The binder covered a mostly β-strand surface of a DUF4286 family protein from Bacteroidales. Its second strand paired with a strand near the target's C terminus, and its second helix lay across the neighbouring sheet. All structures and binding outcomes here were computed, and none was checked by experiment.

Target sequence: MVVNTTFHVEQSIEQEFIDWIRSDYISEAVTKAHLHTPLFMRILTPMEGGTGYAVQLQAQSKAHVEEWLEAIQPRLLSAMAQKWGKKVMFFTTVMEKVK

Starting binder, the first template: DKVIINIDEEDFERLVKELEKQFPNDKDIFRRALKLIQSGLFIAAARIFEESDDDDVDIEVEGELYVNGKIIRGEFDITISIED

Backbone model:
Amino acid sequence: MVVNTTFHVEQSIEQEFIDWIRSDYISEAVTKAHLHTPLFMRILTPMEGGTGYAVQLQAQSKAHVEEWLEAIQPRLLSAMAQKWGKKVMFFTTVMEKVK
Amino acid sequence: DKVIINIDEEDFERLVKELEKQFPNDKDIFRRALKLIQSGLFIAAARIFEESDDDDVDIEVEGELYVNGKIIRGEFDITISIED
Repeated sequence: MVVNTTFHVEQSIEQEFIDWIRSDYISEAVTKAHLHTPLFMRILTPMEGGTGYAVQLQAQSKAHVEEWLEAIQPRLLSAMAQKWGKKVMFFTTVMEKVK
Repeated sequence: DKVIINIDEEDFERLVKELEKQFPNDKDIFRRALKLIQSGLFIAAARIFEESDDDDVDIEVEGELYVNGKIIRGEFDITISIED
């Protein structure tokens, strides 16, 4: 299963965001949620008012996805939203192949 | 050869209408959010297609958008194919 979160961040917080993703977000995903194979990407397609980033994580089980989405990620994203307010928006997707 | 990623129109339109409803007077937020959703859907779908050996892939997606204190949810059917 794949869990992807894309972020749009304004330039003023971009460096702090990158540092936080590397130091906190991915670390908790791997160590506490048992997700693996993290990818942190900058989206090269131009976006208005900021820069896009994506963090992709893989899960070996549905239970790991549920722990991430229900317990761990909400805390991380809530802290980010509280700190940066309108300067950040994000979109989380959970996907699986049907056929 | 080209890879075609198709997001179901009705699913996407439903999200667009909800986004318009939540931000009727802020075109800038609306455009940024739409771009974020499209990019997120394409990037995640491409990952599943890359891991597949099939030429045609169907994907079910559950998505959650956070913008300016609001949460908007959607479900999307995505199909990926190779153009003949």

## Design 1

The swaps were L to V at position 36, S to W at 52 and E to L at 60. Binder L36 had nestled among target T6, F7, H8, M89, F90 and F91, while S52 hydrogen-bonded to K97 and E60 to the E96 backbone. The variant showed greatly reduced predicted binding. No reliable complex emerged; shortening the well-surrounded leucine was one possible cause.

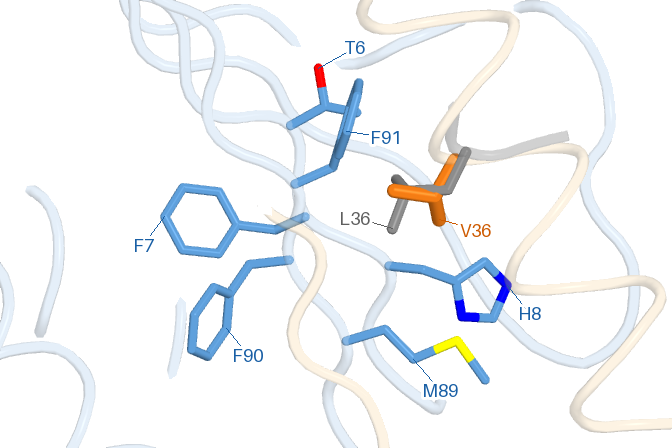
L to V at 36 beside target T6, H8 and F91, with the old side chain gray, the new one orange and the target blue. Here and below, any dashes link polar atoms that lie close in one sampled model; a bond that most other predictions lack is treated as absent in the text.

## Design 2

This design combined A to M at position 33, G to S at 63 and Y to F at 66. Binder A33 had grazed target M89, G63 had skimmed F91 to T93, and Y66 had touched A81 and F90. With these swaps, predicted affinity fell sharply. The binding mode became uncertain, perhaps because positions 33 and 63 had little spare room.

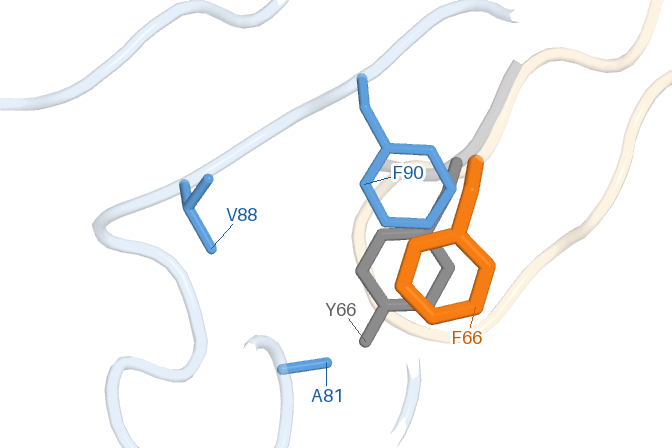
Y to F at 66 beside target A81, V88 and F90.

## Design 3

The binder received A to L at position 33, V to Q at 57 and V to M at 67. A33 and V67 had bordered target M89, and V57 had rested against K97. On this prediction, the swaps would make binding much weaker. The binder could not be placed reliably; crowding around M89 was a plausible reason.

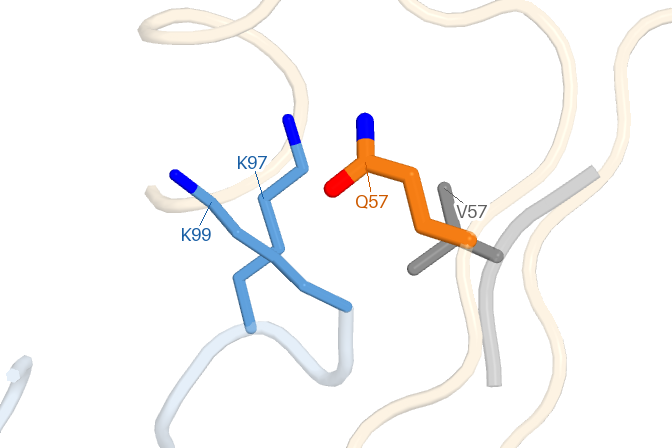
V to Q at 57 beside target K97 and K99.

## Design 4

The swaps were L to Q at position 41, R to Q at 47 and S to E at 52. Binder L41 had touched target F91, R47 had hydrogen-bonded to Q56, and S52 to K97. The combination appeared to impair predicted binding severely. No dependable arrangement remained, and a polar amide may have been poor cover for F91.

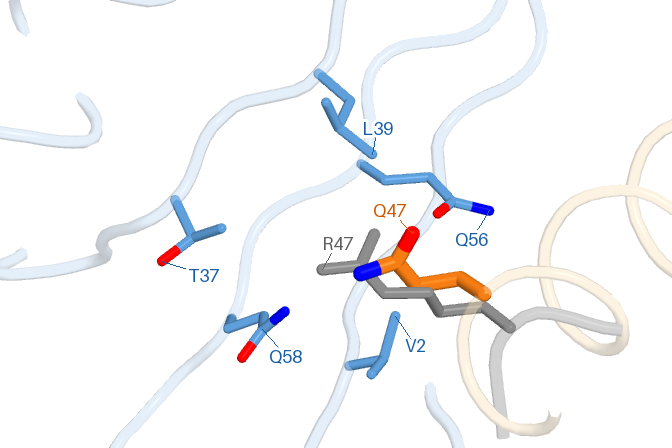
R to Q at 47 near target Q56 and Q58.

## Design 5

This design carried A to I at position 33, A to E at 44 and D to F at 58. Binder A33 had brushed target M89, A44 had sat against N4 and M95, and D58 had formed a salt bridge with K99. Predicted binding was greatly reduced. The complex was left undefined, possibly through added bulk, a buried charge or the missing salt bridge.

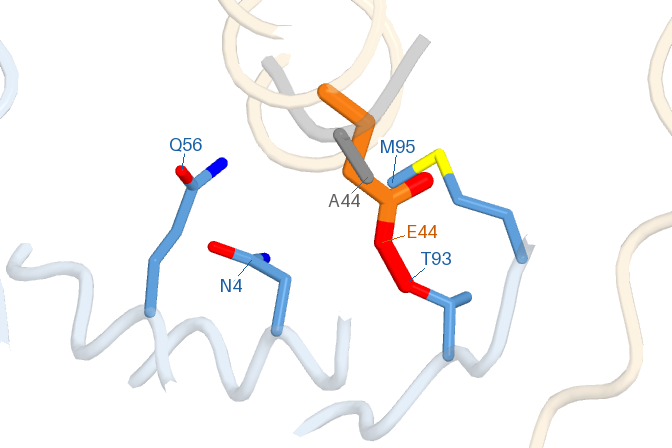
A to E at 44 near target N4 and M95.

## Design 6

The only swap was E to K at position 60, where the binder had touched target V98 and bonded to E96, backbone to backbone. With lysine in place, predicted affinity held. Both interactions survived the charge reversal, suggesting that charge mattered little here. The template was kept.

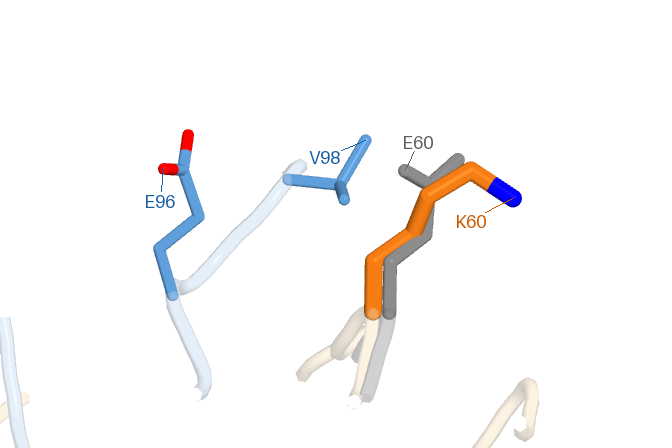
E to K at 60 beside target E96 and V98.

## Design 7

Binder E62, whose backbone had paired with target V94, underwent the swap E to K. On this prediction, binding would be about the same. The pairing persisted, as expected of a main-chain bond, and binder R31 gained a salt bridge to target E48. The swap was not retained.

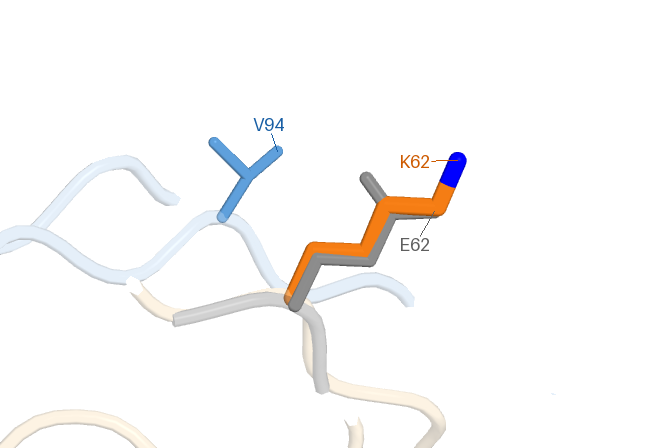
E to K at 62 beside target V94.

## Design 8

The swap E to D at position 60 shortened the binder residue facing target E96 and V98. It appeared to have little effect on predicted binding. Aspartate kept both contacts, so length seemed as unimportant as charge, and the template stood.

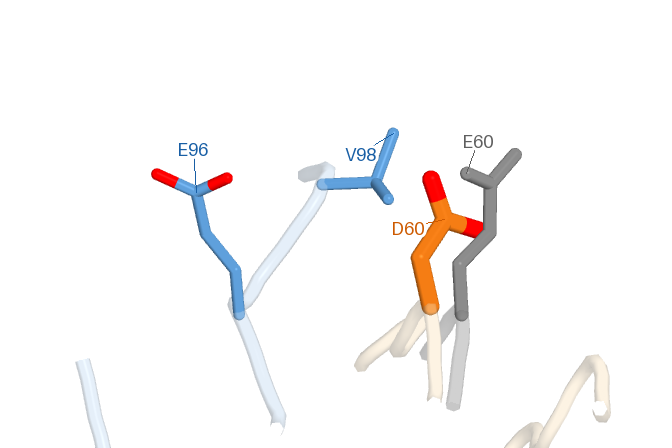
E to D at 60 beside target E96 and V98.

## Design 9

The swaps were R to I at position 32, R to Y at 47 and Y to F at 66. Binder R32 had formed a salt bridge with target E10, R47 had hydrogen-bonded to Q56, and Y66 had lain against A81 and F90. The variant showed essentially unchanged predicted binding and was not adopted.

The salt bridge vanished, but binder Y47 reached target V2 and hydrogen-bonded to Q58. F66 kept its predecessor's contacts, suggesting that the hydroxyl was dispensable, although gains and losses could have cancelled.

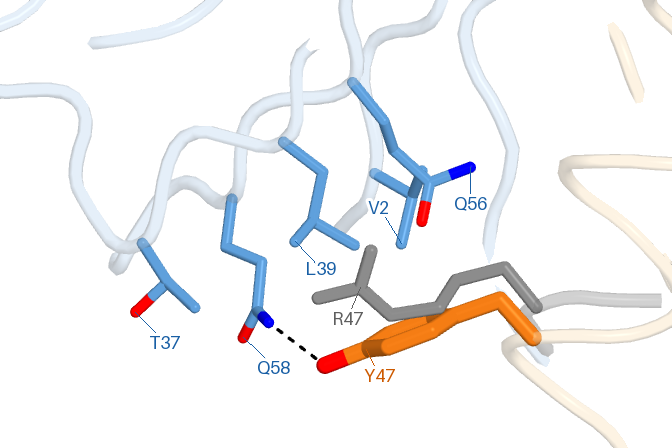
R to Y at 47 near target V2, Q56 and Q58.

## Design 10

The single swap A to Y at position 45 replaced a binder residue that had only brushed target M95. Predicted affinity dropped steeply. No credible complex formed, probably because the ring could not fit at the interface or within the binder itself.

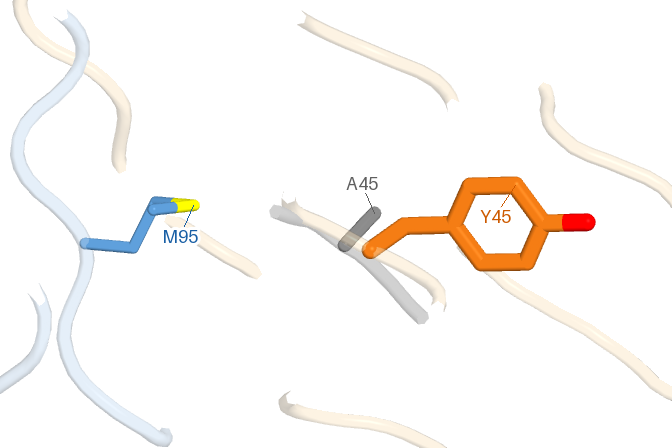
A to Y at 45 near target M95.

## Design 11

This design combined R to M at position 47, D to Q at 56 and E to Y at 62. Binder R47 had hydrogen-bonded to target Q56, D56 had grazed K99, and E62 had paired with V94. On this prediction, binding would be far weaker.

Binder M47 touched target V2, L39, Q56 and Q58 but offered no hydrogen bond. Position 56 lost steady contact, and Y62 stayed paired while binder E60 lost its bond to target E96. Weakened polar anchoring may have contributed.

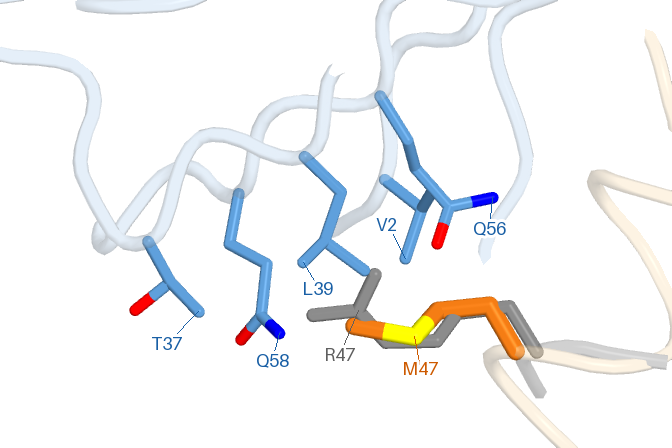
R to M at 47 near target V2, L39, Q56 and Q58.

## Design 12

The swaps were A to W at position 33, K to F at 35 and G to L at 63. Binder K35 had leaned on target M47, while A33 and G63 had lightly met the strand carrying M89 and F91. Together they appeared to damage predicted binding badly. The binder found no convincing placement, again consistent with overfilling small positions.

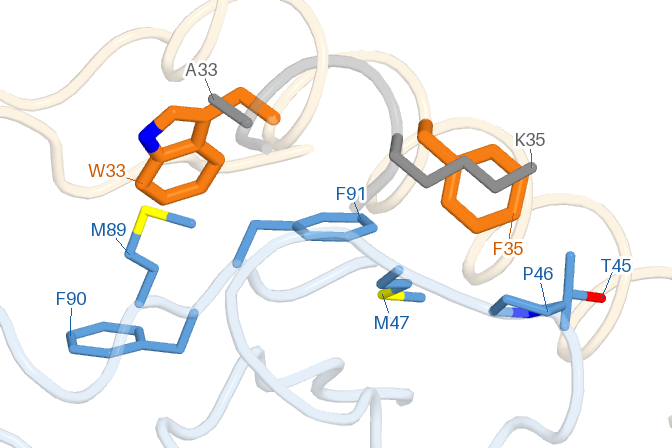
K to F at 35 and A to W at 33 near target M47, M89 and F91.

## Design 13

The binder received I to M at position 43, D to N at 58 and L to K at 65. Its I43 had touched the target's own I43, D58 had bridged to K99, and L65 had covered F91. The variant showed much poorer predicted binding. Its position was unresolved; a charge beside F91 and the loss of the acid were both possible causes.

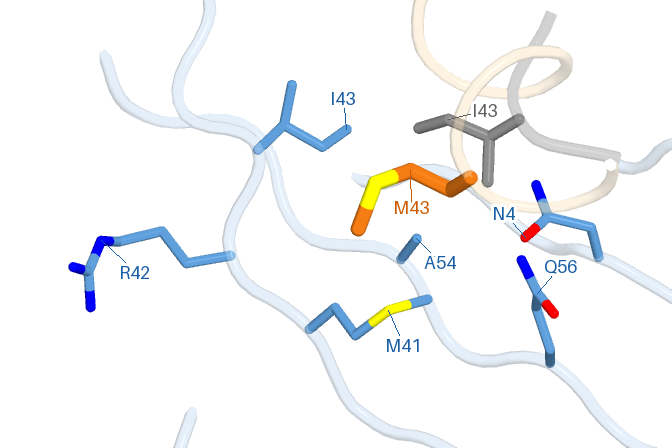
I to M at 43 near target M41, I43 and Q56.

## Design 14

The swap A to G at position 44 removed a binder methyl group that had pressed against target N4 and M95. With glycine there, predicted affinity rose greatly, and this design became the template.

G44 made only faint contact with target Q56 and M95. Glycine usually destabilizes a helix, so the gain suggested a tight spot where even a methyl hindered the helix from settling onto the sheet.

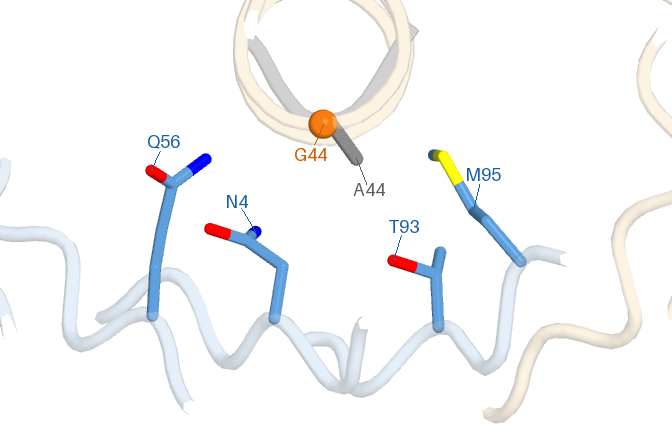
A to G at 44 near target N4, Q56 and M95.

## Design 15

The swap E to Q at position 62 neutralized the binder residue paired with target V94. On this prediction, binding would hardly differ. The backbone bond remained, again implying indifference to charge, and the template was unchanged.

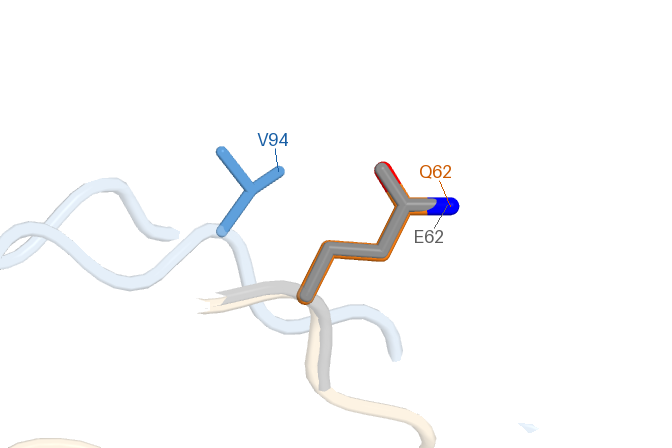
E to Q at 62 beside target V94.

## Design 16

The swaps were L to V at position 36, R to Y at 47 and I to W at 48. Binder L36 had filled the patch around target F7 and F91, R47 had hydrogen-bonded to T37 and Q56, and I48 had touched V2 and M95. The combination appeared to weaken predicted binding greatly.

Binder V36 no longer reached target F7, F90 or F91, while Y47 bonded to Q58 and W48 extended to E96 and K97. Tyrosine had been tolerated in design 9, so the shorter valine or bulky tryptophan seemed likelier causes.

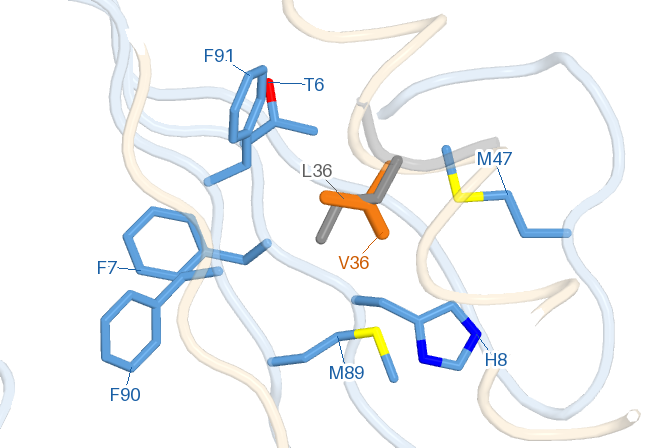
L to V at 36 near target F7, F90 and F91.

## Design 17

This design carried I to V at positions 4 and 37, and E to L at 51. Binder I4 had made no steady target contact, I37 had touched F91, and E51 had hydrogen-bonded to Q58. The variant showed improved predicted binding and became the template.

Binder V4 stayed clear of the target, V37 still met F91, and L51 grazed V2 and Q58. Binder I48 and S52 now leaned on target K97, although R47 lost its hydrogen bonds. The helix may have seated better, but no swap could be credited alone.

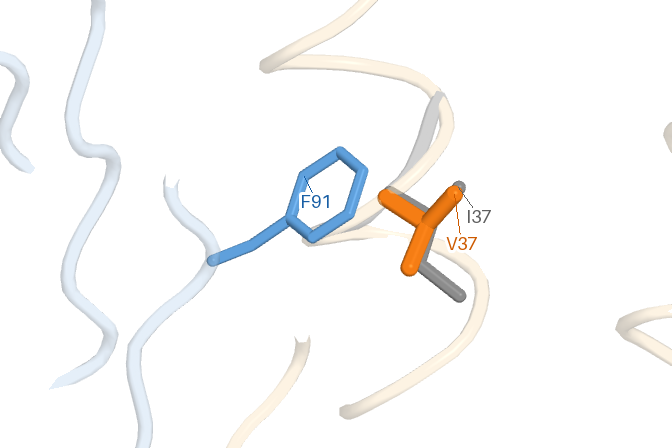
I to V at 37 beside target F91.

## Design 18

The swap L to P at position 51 altered the end of the binder's helix, which had skimmed target V2 and Q58. With proline there, predicted affinity fell, and the template was kept.

P51 had no steady target contact. Binder S52 and D54 lost interactions with target K97, although D53 gained a salt bridge to it. Proline, which lacks a backbone NH, probably distorted the last turn and adjoining loop.

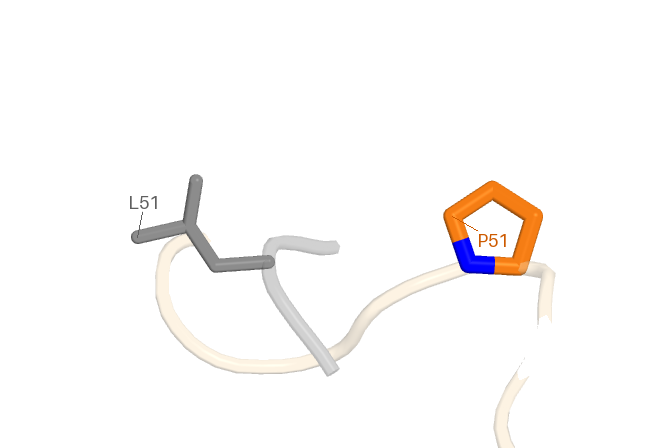
L to P at 51, with the old binder laid onto the new pose and no target residue near enough to draw.

## The final binder

Design 17 was the best overall, with far stronger predicted binding than the start. It carried A to G at position 44, I to V at 4 and 37, and E to L at 51.

Final sequence: DKVVINIDEEDFERLVKELEKQFPNDKDIFRRALKLVQSGLFIGAARIFELSDDDDVDIEVEGELYVNGKIIRGEFDITISIED

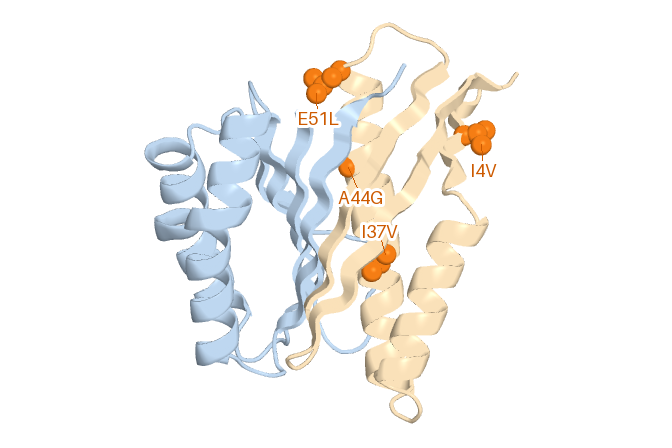
The final complex, with the target pale blue, the binder pale orange and changed side chains as orange spheres.

The predictions favored a binder strand paired with the target between F90 and V98, tolerant of charge changes at binder positions 60 and 62. Hydrophobic side chains carried the packing: binder L36, V37, L41 and L65 around target F91, I48, I59 and V61 around M95, and an aromatic ring at 66 against F90. The best design also kept acids at 54 and 58 for target K97 and K99.

Above all, the predictions favored glycine at binder position 44. They disfavored tyrosine at 45 and proline at 51. Combined swaps gave weaker grounds to avoid enlarging 33 or 63, shortening L36, or placing polar side chains against target F91.